Design review of a minibinder against a Bacteriovoracales NAD(P)H dehydrogenase

The binder covers a largely nonpolar surface on the NAD(P)H dehydrogenase from Bacteriovoracales, where a proline-containing loop leads into a helical stretch rich in aromatic side chains, with lysines nearby.

Target sequence: MKKGIIIAHPWKESFNHAILQALKEGFTEGQVNFEVIDLHADDFNPVYTAKELSKYKDGVALDPIVFKYQETLKNIDELIIIFPIWWYSVPAILKGFFDKVMLKGFSYEESPSGLKGKLSHIRKTTIITTSEGPTWYIKLFKGNFINGVFKKGILRDIGIKNTKWINFSNIKSSTKEKREKFLKELNV

Starting binder sequence: SFYERLIDRAAGNEAFLQELIRRMVEYLRPAPTEDPSAEEKAEDLADFLEFLELVREARARRAQ

Co-folded model of the target and the binder:
């Protein structure tokens, strides 16, 4: 059993990083093997260049860090993705992670019946987010991107079929007690 | 904060508040699948009821 954690927040002092630290402490205490991909700490470039795009149809990456991320994804059994919801969606750096890492021959293959996902060895994925507004508001009035396109489109197409979403809502008006309770009760 | 502005908007705009309620009621109807789960719906409902209490309090302050 090995867990992979992707985090997409530039501030080490953020609540997103507090969530990461709480998970790392719990996994260390439980002797759970884990690996962290911190996209901002890696200075990951999320923007396709023309040259990179020209190789896309062949499933070829030019940025060597893509191969490192792919190796991590091949060797984990469970995935955790931590990010703030920005504009009801993922931050740009995380979108670019999916754009550049989820390549033909690695995360999916084409067949006459459509796409076949190749990451089904990842048996469980937990998406942990923070938001300025209530979860029900995002779900009901702002497109429900996490449960929709992200889970049912992106993750499903790469073979990840067991996904849970946990959101810490109303972050700017949250109390210390509410934040501490969330971290204490977090079970992934 | 966004949440405080949402509360204030609902407190000052009955049509908006009724639309929030209508959509939540629709969301809570039984689904043929477990997506969203009963547990998910219960959590969302609890959060929404807390929001409604805050709207009620904001309306009381407006009436003073």
């Amino acid at each position: 059993m090995k867990k992979g954690i992707i985090i997409a927040h530039p501030w080490k002092e953020s609540f997103n990083h507090a969530i990461l630290q709480a998970l790392k402490e719990g996994f260390t205490e439980g002797q759970v093997n884990f690996e962290v991909i911190d996209l901002h700490a890696d200075d990951f470039n999320p923007v396709y260049t023309a040259k990179e795009l020209s190789k896309y149809k062949d499933g070829v990456a030019l940025d060597p860090i893509v191969f490192k991320y792919q190796e991590t994804l091949k060797n984990i059994d469970e995935l955790i993705i931590i990010f703030p919801i920005w504009w009801y969606s993922v931050p740009a750096i995380l979108k670019g992670f999916f754009d550049k890492v989820m390549l033909k021959g690695f995360s999916y293959e084409e067949s006459p019946s459509g796409l076949k996902g190749k990451l089904s060895h990842i048996r469980k994925t937990t998406i942990i987010t923070t938001s300025e507004g209530p979860t029900w508001y995002i779900k009901l009035f702002k497109g429900n991107f996490i449960n929709g396109v992200f889970k049912k489109g992106i993750l499903r197409d790469i073979g990840i079929k067991n996904t849970k979403w946990i959101n810490f809502s109303n972050i700017k008006s949250s109390t210390k007690e509410k934040r501490e309770k969330f971290l204490k009760e977090l079970n992934v | 904060s966004f949440y405080e502005r949402l509360i204030d908007r609902a407190a000052g705009n009955e049509a908006f508040l009724q639309e929030l309620i209508r959509r939540m009621v629709e969301y809570l109807r039984p689904a043929p699948t477990e997506d969203p789960s009963a547990e998910e719906k219960a959590e969302d409902l609890a959060d929404f009821l807390e929001f409604l209490e805050l709207v009620r309090e904001a309306r009381a302050r407006r009436a003073q």

The binder has three helices and 64 residues, so every higher residue number here belongs to the target. Helix 1 lies against the target around P134 and Y137, helix 2 covers W136, L140 and F141, and helix 3 meets W136 and K139. All structures and binding outcomes are computed predictions, with no experimental measurement behind them. Each variant is built on and compared with the current lead, initially the starting design.

Following L6E, the binder is predicted to hold the target far less tightly. L6, in helix 1, rests against target P134, W136 and Y137. Glutamate keeps only Y137, to which it adds a hydrogen bond, and binder D35 loses its salt bridge to target K152. A carboxylate is probably a poor substitute for leucine's fit among these nonpolar rings.

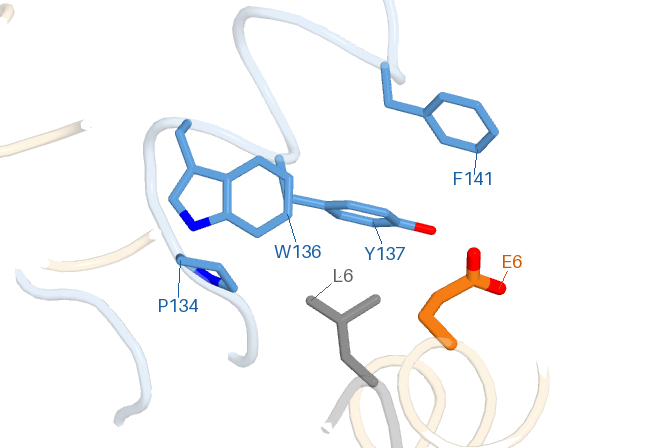
L6E beside target P134, W136, Y137 and F141, with the old side chain in gray, the new one in orange and target residues in blue. Here and below, any dashes link polar atoms that lie close in one sampled model; only those that persist from model to model count as bonds in the text.

Benchmarked against the current lead, R23S ranks about equally for predicted binding. In helix 2, arginine lies across target L140 and F141, while serine reaches only F141. Its contact with L140 appears dispensable, but the edit gains nothing and is not kept.

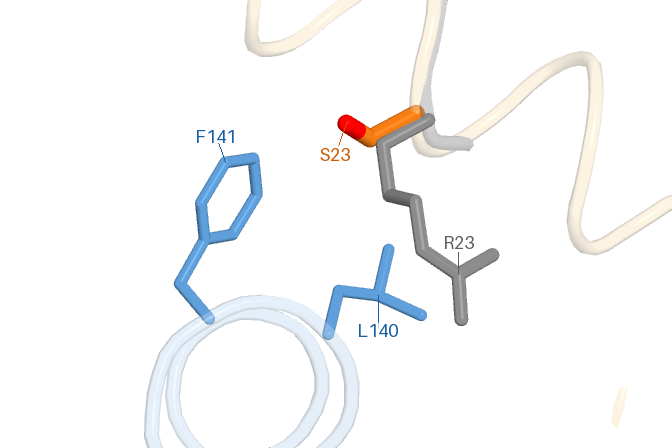
R23S beside target L140 and F141.

Given L20A/Y27K, binding is expected to be greatly diminished. Both edits are in helix 2. Alanine keeps leucine's contact with target F141 but loses W136, while lysine still meets L140 as tyrosine did. Binder F16 now touches Y137 and F141, and E19 touches F141, without making up the loss. Uncovering W136 is a plausible cause, though the two edits cannot be separated.

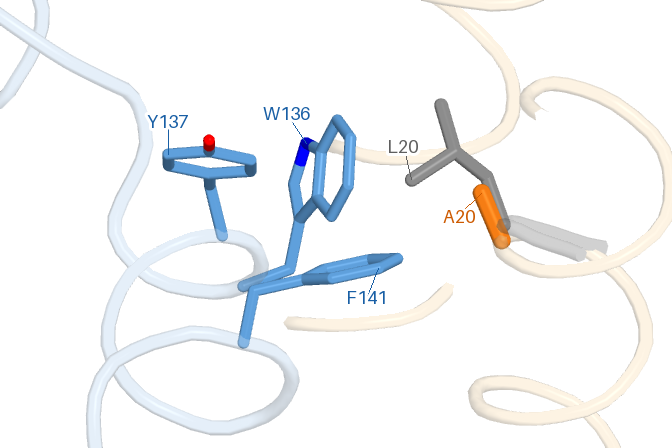
L20A beside target W136, Y137 and F141.

For Q18E/L54G, the predicted effect on binding is roughly neutral. These positions, in helices 2 and 3, make no lasting contact with the target before or after editing. The starting design remains the current lead.

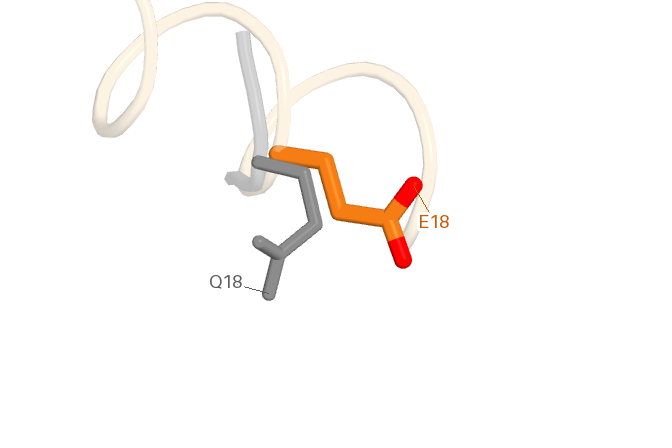
Q18E, with no target residue near enough to show.

Here is what F16I/D44W does to the binder: it sharply lowers predicted affinity. In the current lead, F16 of helix 2 has no consistent target contact, while D44 of helix 3 lies against target K139 and forms a salt bridge with it. Tryptophan cannot supply that charge pairing. However, the variant cannot be placed reliably on the target, so its contacts are unknown and neither edit can be singled out.

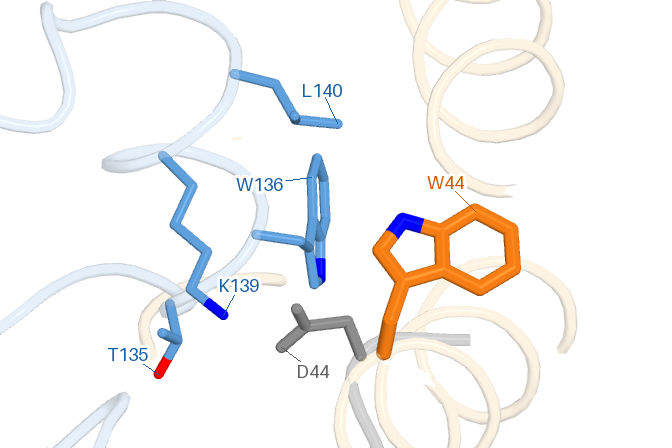
D44W, with the variant laid onto the earlier design's pose, beside target T135, W136, K139 and L140.

F2R, applied to helix 1, yields what is predicted to be a looser binder. Phenylalanine spreads over target E132, G133, P134 and Y137, whereas arginine engages only E132, forming a salt bridge. That charge pair seems to be worth less than the phenyl ring's close fit along the loop.

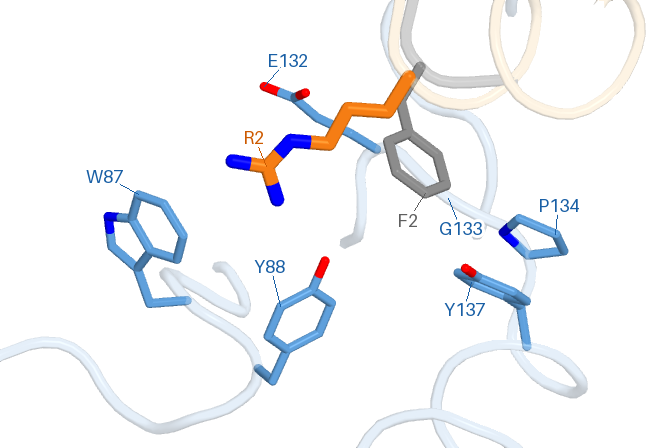
F2R beside target Y88, E132, G133, P134 and Y137.

Following F51L, the binder is expected to bind much less tightly. This helix 3 position touches target W136 with either side chain, and binder D44 and D47 even gain contact with W136. The contacts alone do not explain the drop, though leucine may match the flat indole less well than phenylalanine does.

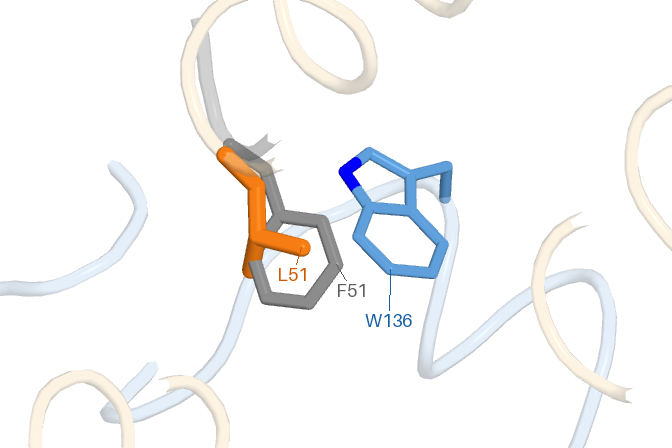
F51L beside target W136.

Compared with the current lead, E19K/P36D ranks higher for predicted binding. In helix 2, E19 only grazes target F141, while lysine settles against it. In the loop before helix 3, P36 has no lasting partner, while aspartate forms a salt bridge with target K139, and binder E40 loses its own bridge to that lysine. Either edit could account for the gain in this variant, which becomes the current lead.

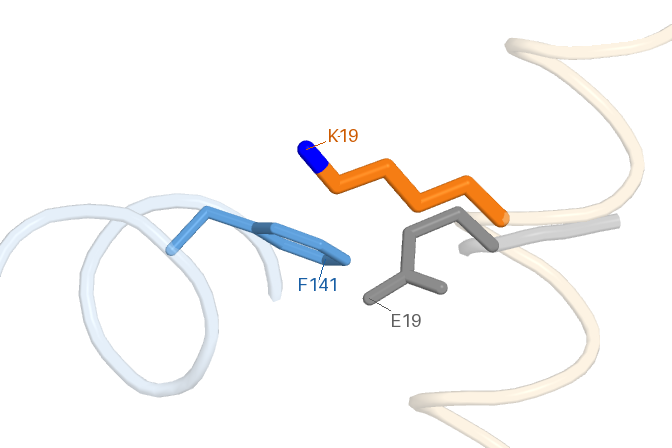
E19K beside target F141.

Given Y3G/D47E, the expectation is greatly diminished binding. Y3, in helix 1, sits against target P134 and N170, but glycine only brushes E132 and N170. In helix 3, D47 scarcely reaches W136, whereas glutamate contacts P134, T135 and W136 and makes hydrogen bonds to S169 and to T135, including its backbone. Losing the tyrosine ring may outweigh these additions, or the new carboxylate may itself be costly to bury. Neither edit is kept.

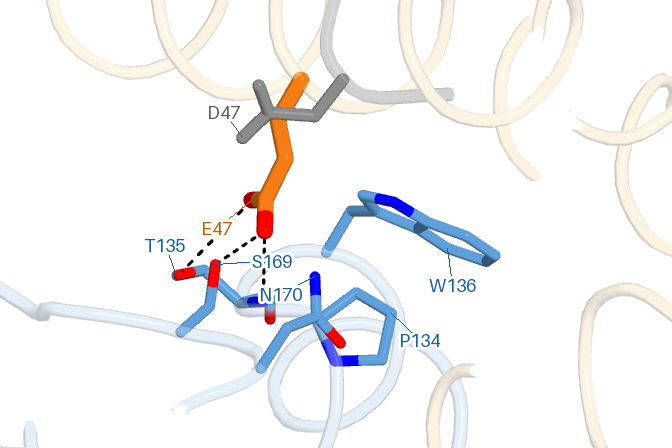
D47E beside target P134, T135, W136, S169 and N170.

The computed effect of A15E on binding is about neutral. Neither alanine nor glutamate at this helix 2 position holds a contact with the target, and A15 stays.

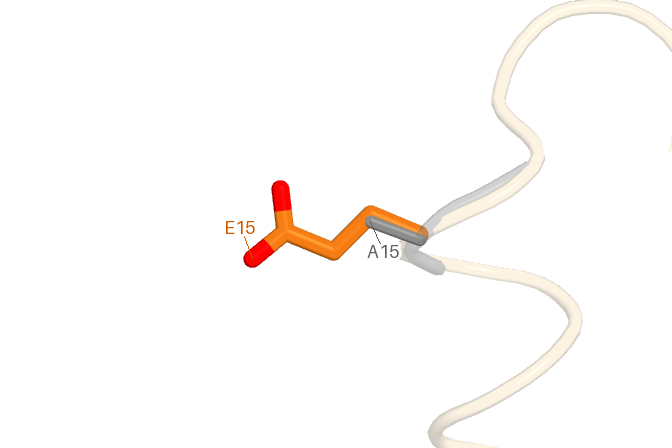
A15E, with no target residue near enough to show.

What F2W does is lower predicted affinity. In the current lead, F2 contacts target E132, G133 and Y137. Tryptophan shifts to G133, P134 and Y137, and binder L6 loses contact with W136. The larger ring may disturb its neighbor, which together with F2R suggests that this site suits phenylalanine in both size and chemistry.

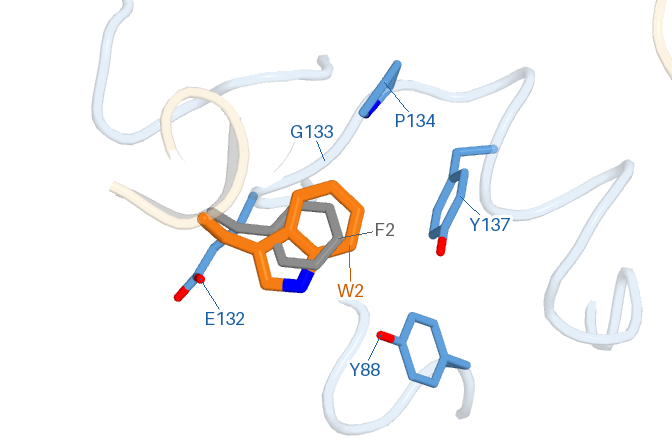
F2W beside target Y88, E132, G133, P134 and Y137.

R23Y, applied to the current lead, yields a looser binder in the prediction. Tyrosine meets target L140 and F141 just as arginine does, so the contacts offer no explanation. Since serine is tolerated here, the cost may come from accommodating a rigid ring more than from losing the charge.

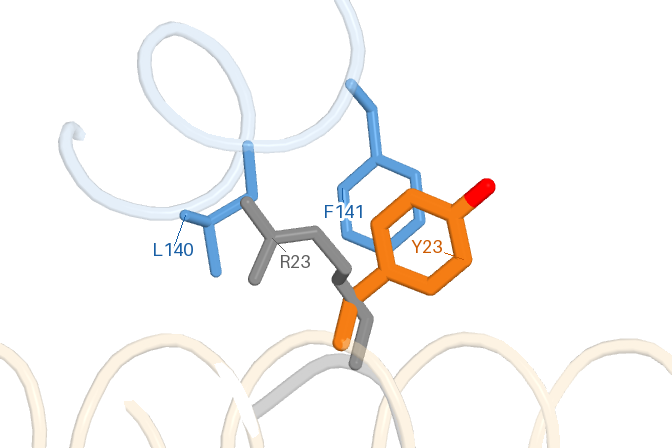
R23Y beside target L140 and F141.

Following P30A, the binder is predicted to bind more tightly. This position, in the loop after helix 2, has no sustained target contact as either residue. Elsewhere, binder M24 picks up contact with target L140, and D35 gains contact with N147 and a salt bridge to K151. Removing proline's backbone constraint may let the loop settle closer to the target. The edit is carried forward into the current lead.

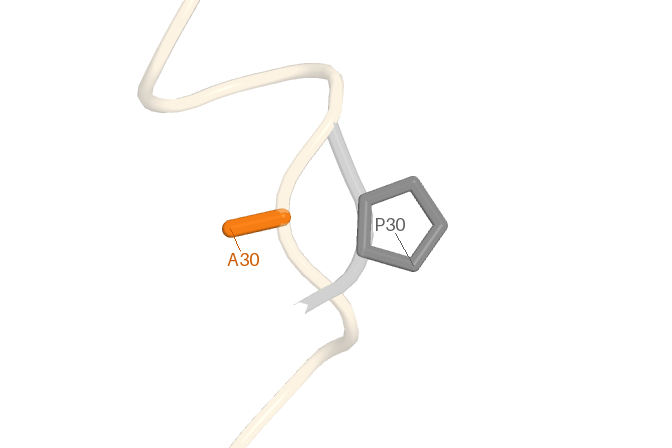
P30A, with no target residue near enough to show.

Set against the current lead, L6Y ranks far lower for predicted binding. Of leucine's target partners, P134, W136 and Y137, tyrosine retains only Y137. The disruption spreads, as binder F2 loses E132, K19 loses F141 and L20 loses W136. Taken with L6E, this suggests a snug nonpolar site that accepts neither charge nor extra bulk.

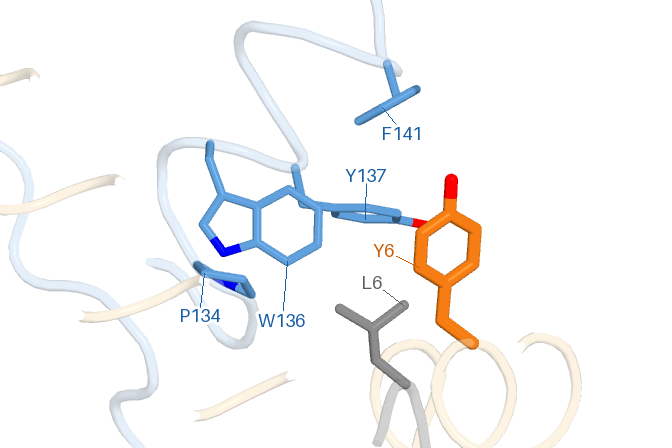
L6Y beside target P134, W136, Y137 and F141.

Given K19E, expected binding is essentially unaltered. Restoring the original glutamate reduces the contact with target F141 to a glancing one, apparently at little cost. This points to P36D as the likelier source of the earlier paired gain, although P30A is now also present. The current lead keeps K19.

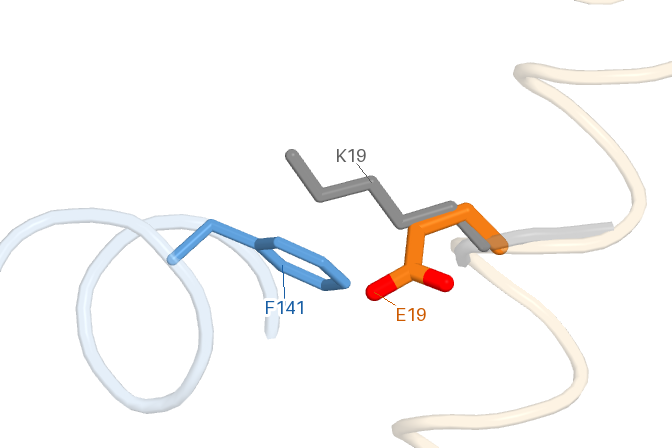
K19E beside target F141.

For E4D/L20H, the predicted effect on binding is unfavorable. Position 4, in helix 1, has no regular target partner in either form, and histidine at 20 retains leucine's contacts with target W136, Y137 and F141. The contacts therefore leave the loss unexplained. A polar imidazole may suit this aromatic cluster less well, but E4D could also contribute by weakening its helix.

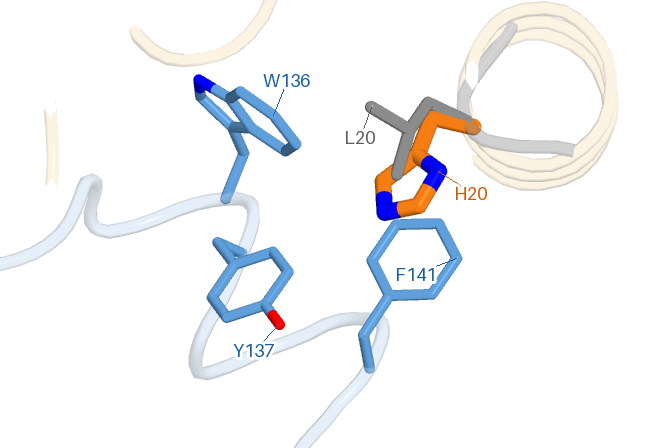
L20H beside target W136, Y137 and F141.

As for D35N/F51W, it greatly lowers predicted affinity. In the loop, D35 touches target N147 and forms salt bridges with K151 and K152. Asparagine stays against N147 and makes hydrogen bonds to its backbone and to K151, but gives up the salt bridges. Tryptophan at 51 still meets target W136, and binder F2 gains contact with P134. The lost charge, the larger ring or both may be responsible, and neither edit is kept.

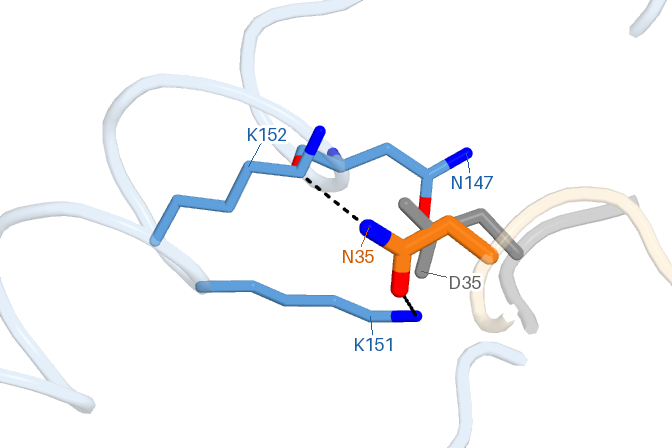
D35N beside target N147, K151 and K152.

The best design overall is E19K/P30A/P36D. It ranks far above the starting design for predicted binding, and its interface is modelled with confidence.

Final binder sequence: SFYERLIDRAAGNEAFLQKLIRRMVEYLRAAPTEDDSAEEKAEDLADFLEFLELVREARARRAQ

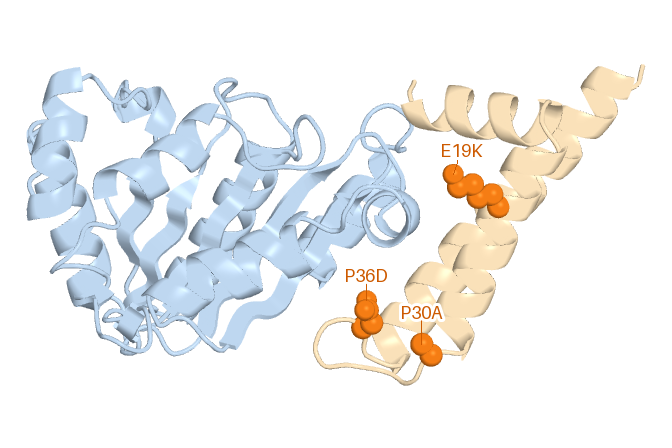
The whole final complex, with the target in pale blue, the binder in pale orange and side chains that differ from the start as orange spheres.

On this target, the predictions favor closely fitted nonpolar side chains around P134, W136, Y137, L140 and F141. The clearest preferences in the binder are phenylalanine at 2, leucine at 6 and phenylalanine at 51, each supported by single edits. Y3 and L20 also look worth keeping, although that evidence comes from paired edits. M24, Y27 and F48 complete the modelled nonpolar face but are not tested individually.

Beside that face, the predictions favor acidic binder residues opposite the target's lysines, with D36 and D44 toward K139 and D35 toward K151 and K152, though no variant isolates these bridges. They also favor alanine over proline at loop position 30. Binder positions 15, 18, 19 and 54 tolerate the edits tried, and 23 accepts serine but fares worse with tyrosine. The changes to avoid, by these predictions, are charge or larger rings at 2 and 6, leucine at 51, and giving up fitted nonpolar contact for an added hydrogen bond or salt bridge.